A glutamine, the second of two in a row, sat among the tyrosine, valine and isoleucines of a strand in the target, an archaeal DUF2283 domain-containing protein.

Target sequence: MKKTLKGKGEFVYDYKHDILTFKMQNRNYKKSIEFQNFVIDIDEKNYITGIRILDASKVFKIDKYILKNIIKGQFKAEVKNKIITITLNFVSKKRNKLVNLFDTKQNYVQQIIAPATQNISDSRVECATT

The binder was an antibody Fv with a heavy chain (HC) and a light chain (LC), each numbered sequentially rather than by an antibody scheme.

Starting design: VH: QVQLQESGPGLVKPSETLSLTCTVSGFSIRFNLWHWVRQAPGKGLEWLGVISGGGNTDYNTPFTSRLTISVDTSKNQFSLKLSSVTAADTAVYYCAREKQGAFDHWGQGTLVTVSS VL: EIVLTQSPDFQSVTPKEKVTITCRASQSVGKDLHWYQQKPDQSPKLLIKHATTLQSGIPSRFSGSGSGTDFTLTINSLEAEDAATYYCQQTDIFPYTFGQGTKLEIK

A model of the two together, with the target as the first chain:
């Protein structure tokens, strides 16, 4: 099992196209796995180091203004037995108050089964905003 | 609230195809993994297979030639087809949601009897 | 395939007593083992996830322990409503498997 990759990154929200992006710093992109509204970005060492979420306000059922004002968060990705698990947590600022963007105390979790055509090995990534 | 409900015929003739649909409400089928599990009368739980919202599957070994699981994200449903059934396929069939390994929501189950 | 063997298969128990049910995996599953309760004519209900984490809404008398190959579900003060069949499940690798079940009855 590969060592856990840890690092820092950023959330970037494209208001016009409603796309939320997380990208880990200093990683070289290699390929992506697409799954409905999610594009999972894999670096040259086969770590999941980024994600792009299309129609993000609809996916999360969160106002676009809140997504535009994300101030911190974390991204975790795990590949185990061909299951990809993405865990997101982020905090936004609304009128000088911190707002957790999810209705529960739990992180947002997305799971998919990797396509048979992808040769993806087990790995773990933990990344937080700067 | 997340709810799952199985539907389909309760009686299937031998050699025909068992077909069930699980309707998910309160949560989008795109985000997690979705399973079929069955339980023969008086017996334990048997895992049949899994599908993700993108349509990729994995099936339990005895069923690889007979089982098809599919998903329809526009209807928020996933389905099971089991071909060439026999009396051994008589069971209660459950659909379930997986979140990080744990099956945290189950349908009520539907009994399917295979009989002439 | 990972075989899960539960012990005991059946137990008749006096209310308010402590009950332990074990689950042994044929190879390590880490902490990817979960416990379910199934009452007669009902769907299974998740009790414990990832070996030790109590699912929201489950009474605190239920607890889980273990990792690797040996796991235990504990009911500290059995209540009449706990009469059910209990299953362990591993989700470390496909195919996912369940234990054979442990049936608890009230004396």
């Amino acid at each position: 099992m590969k060592k856990t990759l840890k690092g820092k990154g950023e959330f970037v929200y494209d208001y016009k196209h409603d796309i939320l992006t997380f990208k880990m710093q200093n990683r070289n992109y290699k390929k992506s796995i697409e799954f409905q509204n999610f594009v999972i970005d894999i670096d040259e060492k086969n770590y999941i180091t980024g994600i792009r979420i299309l129609d993000a306000s609809k996916v999360f059922k969160i106002d676009k203004y809140i997504l535009k004002n994300i101030i911190k968060g974390q991204f975790k990705a795990e590949v185990k037995n061909k299951i990809i698990t993405i865990t997101l947590n982020f905090v936004s600022k609304k009128r000088n108050k911190l707002v957790n963007l999810f209705d529960t105390k739990q992180n947002y979790v997305q799971q998919i089964i990797a396509p048979a055509t992808q040769n993806i090995s087990d790995s773990r990534v933990e990344c937080a905003t700067t | 609230q997340v709810q799952l409900q199985e539907s389909g015929p309760g009686l299937v003739k031998p050699s025909e195809t068992l077909s069930l649909t699980c309707t998910v409400s309160g949560f989008s089928i795109r985000f997690n993994l979705w399973h079929w599990v069955r339980q023969a009368p008086g017996k334990g739980l048997e895992w049949l297979g899994v599908i993700s919202g993108g349509g990729n599957t994995d099936y339990n070994t005895p069923f690889t030639s007979r089982l098809t699981i599919s998903v329809d994200t526009s209807k928020n449903q996933f389905s099971l087809k089991l071909s060439s059934v026999t009396a051994a396929d008589t069971a209660v069939y459950y659909c379930a949601r997986e979140k990080q390994g744990a099956f945290d929501h189950w349908g009520q189950g539907t009994l399917v009897t295979v009989s002439s | 395939e990972i075989v899960l063997t539960q012990s005991p298969d059946f137990q008749s128990v006096t209310p308010k007593e402590k009950v332990t049910i074990t689950c042994r995996a044929s190879q390590s599953v880490g902490k990817d083992l979960h416990w379910y309760q199934q009452k007669p004519d009902q769907s299974p209900k998740l009790l414990i996830k990832h070996a030790t984490t109590l699912q929201s809404g489950i009474p605190s008398r239920f607890s889980g322990s273990g990792s690797g190959t040996d796991f235990t579900l504990t009911i500290n003060s059995l209540e009449a409503e706990d009469a059910a069949t209990y299953y362990c499940q591993q989700t470390d690798i496909f195919p996912y498997t369940f234990g054979q079940g442990t049936k608890l009855e009230i004396k």

All structures and binding outcomes here were computed, and none was measured.

The first variant combined HC p.Phe31Trp in CDR-H1 with HC p.Lys99Ile in CDR-H3. The starting design had no reliable placement on the target, so its contacts were unknown. The pair seemed to diminish predicted affinity. The pose remained uncertain, and the larger ring could not be judged apart from the lost charge.

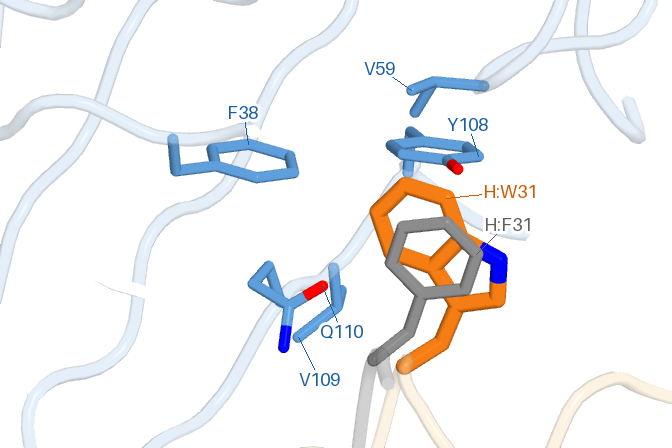
HC p.Phe31Trp, with the old side chain gray, the new one orange, and target residues including Phe38, Val59 and Tyr108 blue. Here and below, any dashes link polar atoms that lie close in one sampled model; the description keeps to bonds found in a majority of the models.

HC p.Lys99Met replaced the same lysine with an uncharged side chain of similar length. Against the target, it registered as a predicted regression from the running best, still the starting design. No dependable structure emerged to explain why.

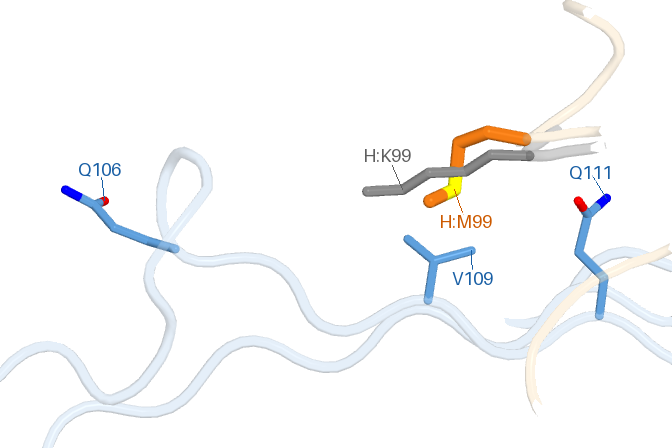
HC p.Lys99Met with target Gln106, Val109 and Gln111.

HC p.Asn56Ile exchanged a CDR-H2 amide, its partners unknown, for a branched hydrocarbon. Should it be adopted, the prediction ran, the target would be held more weakly. Lost hydrogen bonding was a possible cause, but the complex was too uncertain to show it.

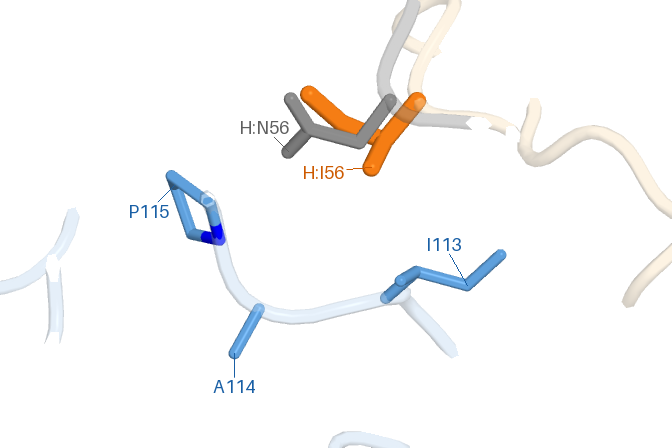
HC p.Asn56Ile with target Ile113, Ala114 and Pro115.

LC p.Tyr96Ala cut a CDR-L3 aromatic side chain, also without assignable contacts, down to a methyl group. Once it was introduced, the Fv became a weaker binder in the model. Its placement stayed unresolved, though the ring may have supported the neighboring loops.

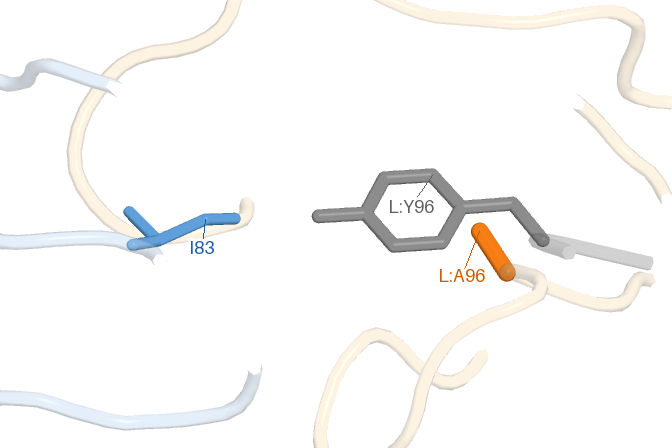
LC p.Tyr96Ala with target Ile83.

HC p.Gly54Lys in CDR-H2 came with LC p.Phe94Leu in CDR-L3, again on the unplaced starting design. Taken as a pair, they appeared to disfavor predicted binding. Without a trustworthy pose, neither the added charge nor the missing ring could be singled out.

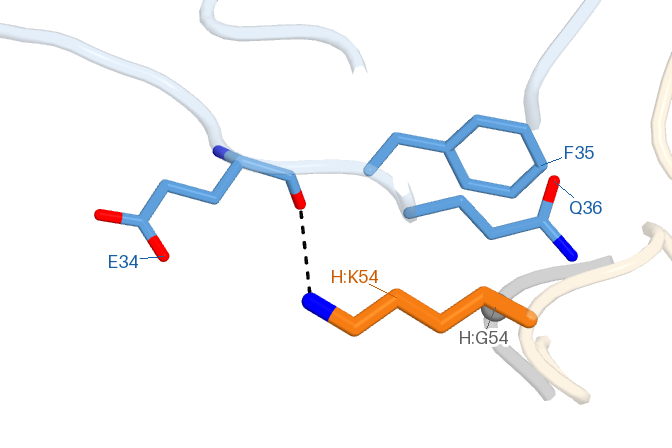
HC p.Gly54Lys with target Glu34, Phe35 and Gln36.

HC p.Arg30Thr put a short, neutral residue in place of a CDR-H1 arginine whose contacts were undefined. The substitution enhanced computed affinity for the target and was carried forward. The Fv now took a definite position, with HC Thr30 resting against target Gln36 and its backbone hydrogen-bonded to target Gln110. The smaller side chain probably let the loop come close enough to settle.

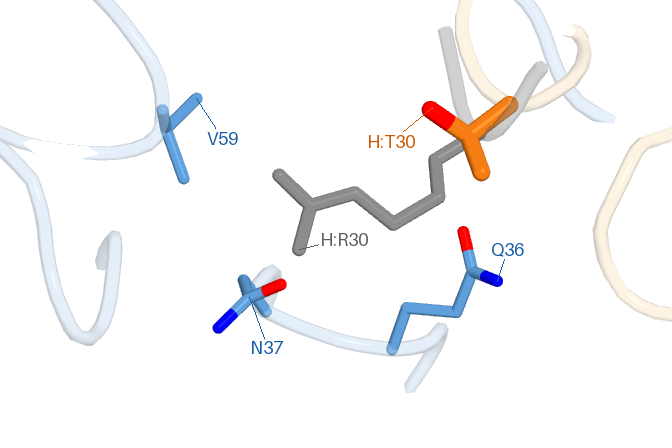
HC p.Arg30Thr with target Gln36, Asn37 and Val59.

HC p.Gln100Leu altered a CDR-H3 glutamine that lay against target Thr85 and Val109 and hydrogen-bonded through its backbone to target Gln111. The mutation seemed to diminish modelled affinity. The placement became uncertain again, suggesting that the interface at this stage was easily unsettled.

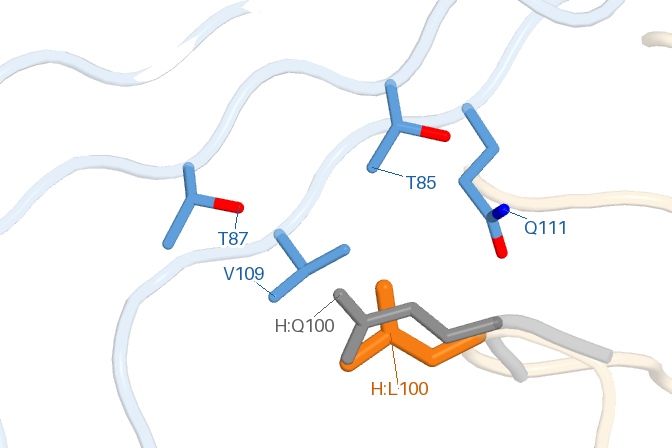
HC p.Gln100Leu with target Thr85, Val109 and Gln111.

HC p.Gly54Asn added an amide side chain where glycine had only grazed target Phe35. It entered as a large predicted improvement on the running best and was kept. HC Asn54 leaned on target Phe35 and hydrogen-bonded to the backbone of target Ile113, while HC Asn56 gained a hydrogen bond to the backbone of target Ala114. A short amide plausibly suited this spot because it could cover the ring while satisfying exposed main-chain groups.

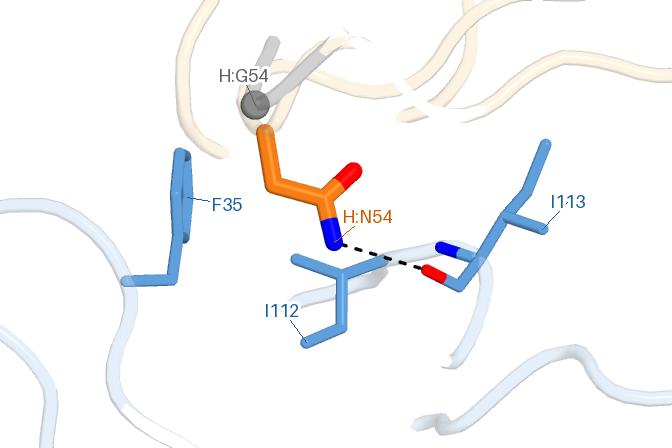
HC p.Gly54Asn with target Phe35, Ile112 and Ile113.

HC p.Glu98Ser removed a CDR-H3 charge in marginal contact with target Gln111. Were it adopted, the target would be expected to be held about equally tightly, and it was not retained. Serine was just as peripheral. Hydrogen bonds from HC Phe31 and Asn32 to target Gln111 gave way to contacts with target Gln110, and HC Gln100 came off target Thr85. These shifts may have roughly cancelled.

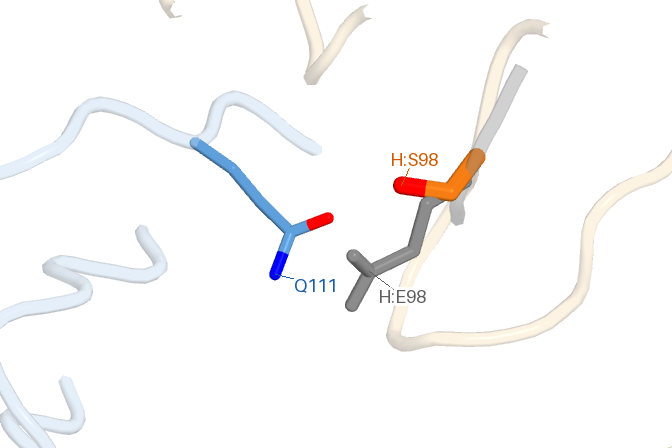
HC p.Glu98Ser with target Gln111.

HC p.Gln100Leu was then applied to the design carrying HC Asn54, where the glutamine still contacted target Thr85, Val109 and Gln111. Once it was introduced, the modelled Fv became neither clearly tighter nor weaker, so glutamine stayed. Leucine lost target Thr85 but preserved the packing against Val109 and its own backbone bond to Gln111. Firmer anchoring through CDR-H2 may have made the same mutation tolerable this time.

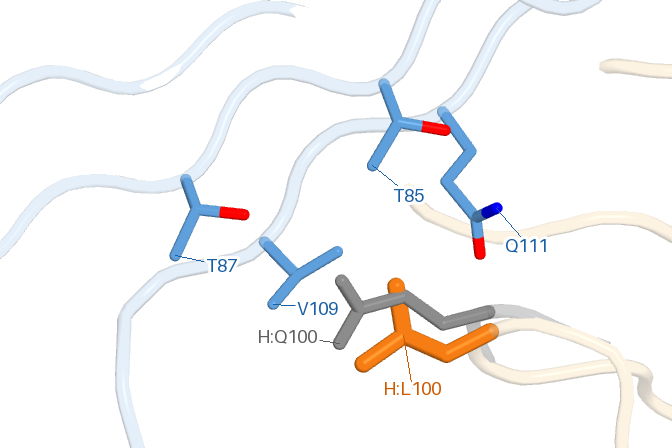
HC p.Gln100Leu with target Thr85, Thr87, Val109 and Gln111.

HC p.Phe31Tyr and HC p.Asn56Trp came together. The phenylalanine had nestled against target Phe38, Val59 and Tyr108 and paired backbones with target Gln111. The asparagine had rested on target Ile113 and hydrogen-bonded to the main chain there and at Ala114. Taken jointly, the mutations appeared to disfavor predicted binding strongly. No reliable pose survived. A hydroxyl in a nonpolar patch or an indole replacing a compact amide could each have been responsible.

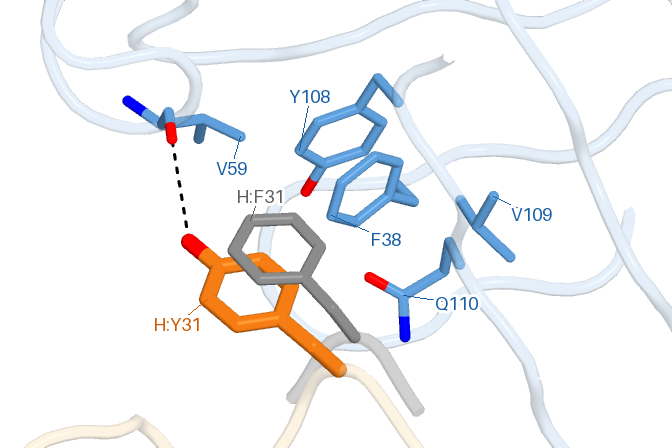
HC p.Phe31Tyr with target Phe38, Val59 and Tyr108.

HC p.Asp58Phe in CDR-H2 and LC p.Asp92Tyr in CDR-L3 replaced aspartates that formed salt bridges with target Lys82 and Lys80, respectively. The LC residue also hydrogen-bonded through its backbone to target Asn81. The substitutions reduced predicted affinity for the target. That backbone bond persisted, but the salt bridges vanished, and HC Phe58 merely brushed target Lys82 and Ile113. Lost charge pairing was the likely cost, although neither position was isolated.

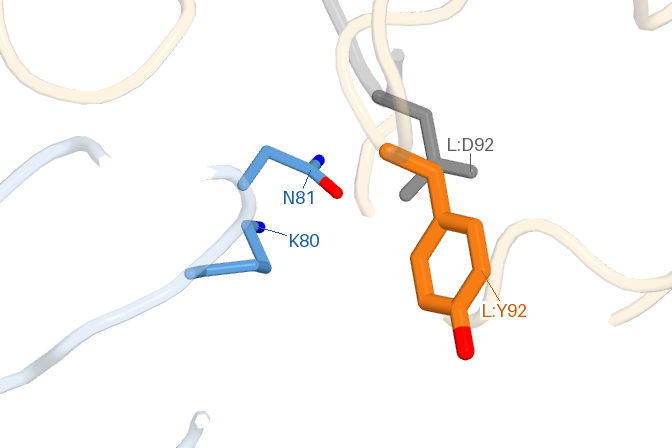
LC p.Asp92Tyr with target Lys80 and Asn81.

HC p.Ile51Phe enlarged a CDR-H2 residue that scarcely reached target Ile113. It seemed to diminish computed affinity. The ring engaged the target no further. HC Asn54 gained contact with target Ile112 and HC Asn32 a backbone bond to target Gln110, but HC Thr30, Phe31 and Asn32 lost their earlier hydrogen bonds to target Gln110 or Gln111. The extra bulk may have acted indirectly by displacing CDR-H1.

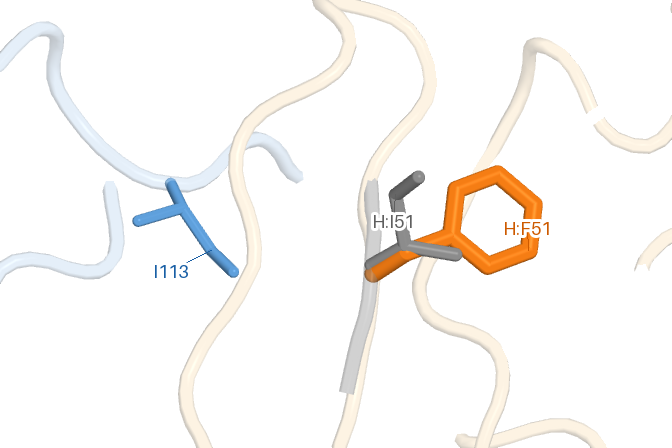
HC p.Ile51Phe with target Ile113.

HC p.Lys99Arg conserved the charge of a residue lying against target Val109. Its predicted standing was essentially no change from the running best, and it was left out. Arginine kept that contact and added a hydrogen bond to the backbone of target Asn107, which perhaps only repaid the cost of ordering a flexible side chain.

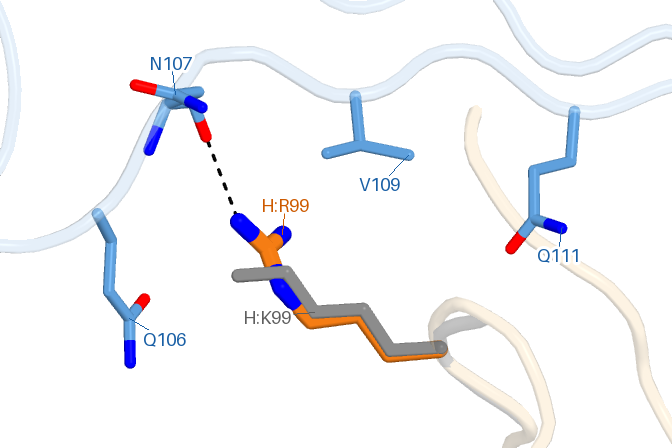
HC p.Lys99Arg with target Asn107, Val109 and Gln111.

HC p.Phe31Ile and HC p.Lys99Leu replaced the ring beside target Phe38, Val59 and Tyr108 and the lysine beside target Val109. Should both be adopted, the model indicated, the target would be held more tightly, and the pair was carried forward. HC Ile31 gave up target Phe38 and Val59, kept Tyr108 and the backbone pairing with Gln111, and added a bond from its backbone to Gln110. HC Leu99 stayed on target Val109, whose backbone gained a hydrogen bond with HC Asn32. Closer seating of CDR-H1 or a more hydrophobic partner for the valine could have explained the gain, but the credit could not be divided.

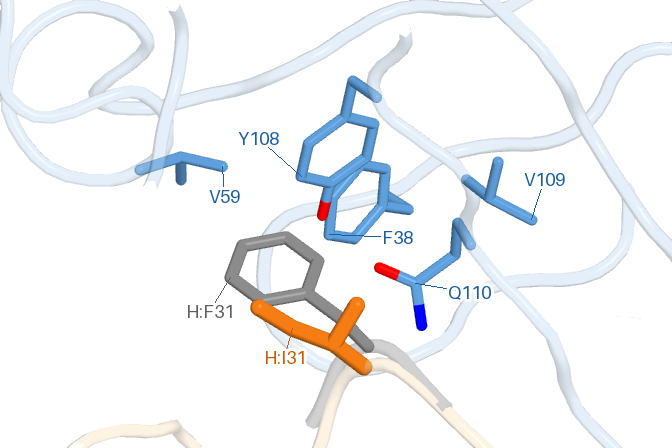
HC p.Phe31Ile with target Phe38, Val59, Tyr108 and Gln110.

HC p.Gly53Asn and HC p.Asp58Gln both fell in CDR-H2. The glycine had skimmed target Phe35 and Gln36, and the aspartate by now had no consistent partner. Once they were introduced, the Fv became a weaker predicted binder. Both new residues made only glancing contacts. HC Asn54 moved from target Phe35 to Ile112, and HC Asn32 lost its bond to target Val109. Replacing glycine may have reshaped the loop, though the lost charge could also have mattered.

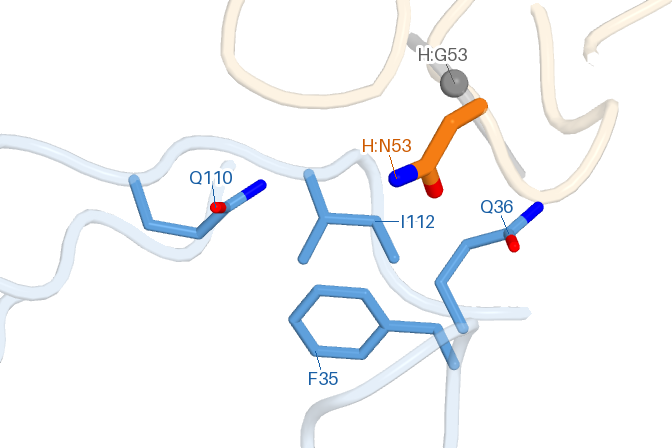
HC p.Gly53Asn with target Phe35, Gln36, Gln110 and Ile112.

HC p.Asn32Leu changed a CDR-H1 amide hydrogen-bonded to target Gln111 and the backbone of target Val109. Taken on its own, it appeared about neutral for predicted binding and was not kept. Leucine lay against the same residues, so packing apparently compensated for the missing hydrogen bonds.

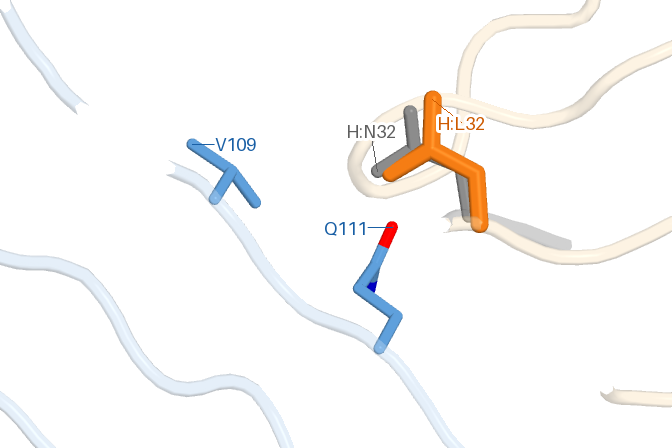
HC p.Asn32Leu with target Val109 and Gln111.

The best design overall carried HC p.Arg30Thr, p.Phe31Ile, p.Gly54Asn and p.Lys99Leu. It ranked far above the start in predicted binding, with a confidently modelled interface.

Final design: VH: QVQLQESGPGLVKPSETLSLTCTVSGFSITINLWHWVRQAPGKGLEWLGVISGNGNTDYNTPFTSRLTISVDTSKNQFSLKLSSVTAADTAVYYCARELQGAFDHWGQGTLVTVSS VL: EIVLTQSPDFQSVTPKEKVTITCRASQSVGKDLHWYQQKPDQSPKLLIKHATTLQSGIPSRFSGSGSGTDFTLTINSLEAEDAATYYCQQTDIFPYTFGQGTKLEIK

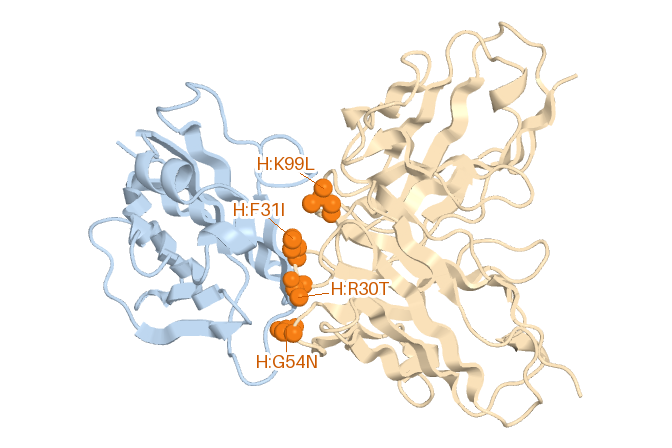
The whole final complex, with the target pale blue, the binder pale orange and side chains that differ from the start as orange spheres.

The predictions favored a binder that followed the target strand from Tyr108 to Ile113, combining hydrogen bonds with compact hydrophobic contacts. The clearest preferences were threonine over arginine at HC 30 and asparagine at HC 54, which joined HC Ser52 and Asn56 in bonding to the target backbone around Ile113. Isoleucine at HC 31 and leucine at HC 99 were favored as a pair, facing target Tyr108 and Val109. HC Leu33, HC Val50 and LC Phe94 covered nearby target isoleucines, and LC Asp32 and Asp92 paired with target Lys80, though none of these was varied alone. HC 32 accepted leucine, as did HC 100 once HC Asn54 was present.

The predictions argued against phenylalanine at HC 51, isoleucine at HC 56 and alanine at LC 96. Methionine at HC 99 also fared worse on the starting design, so removing that charge was no general remedy. With less certainty, because the mutations came in pairs, they disfavored larger aromatics at HC 31, tryptophan at HC 56, replacing HC Gly53, and giving up the aspartates near the target's lysines.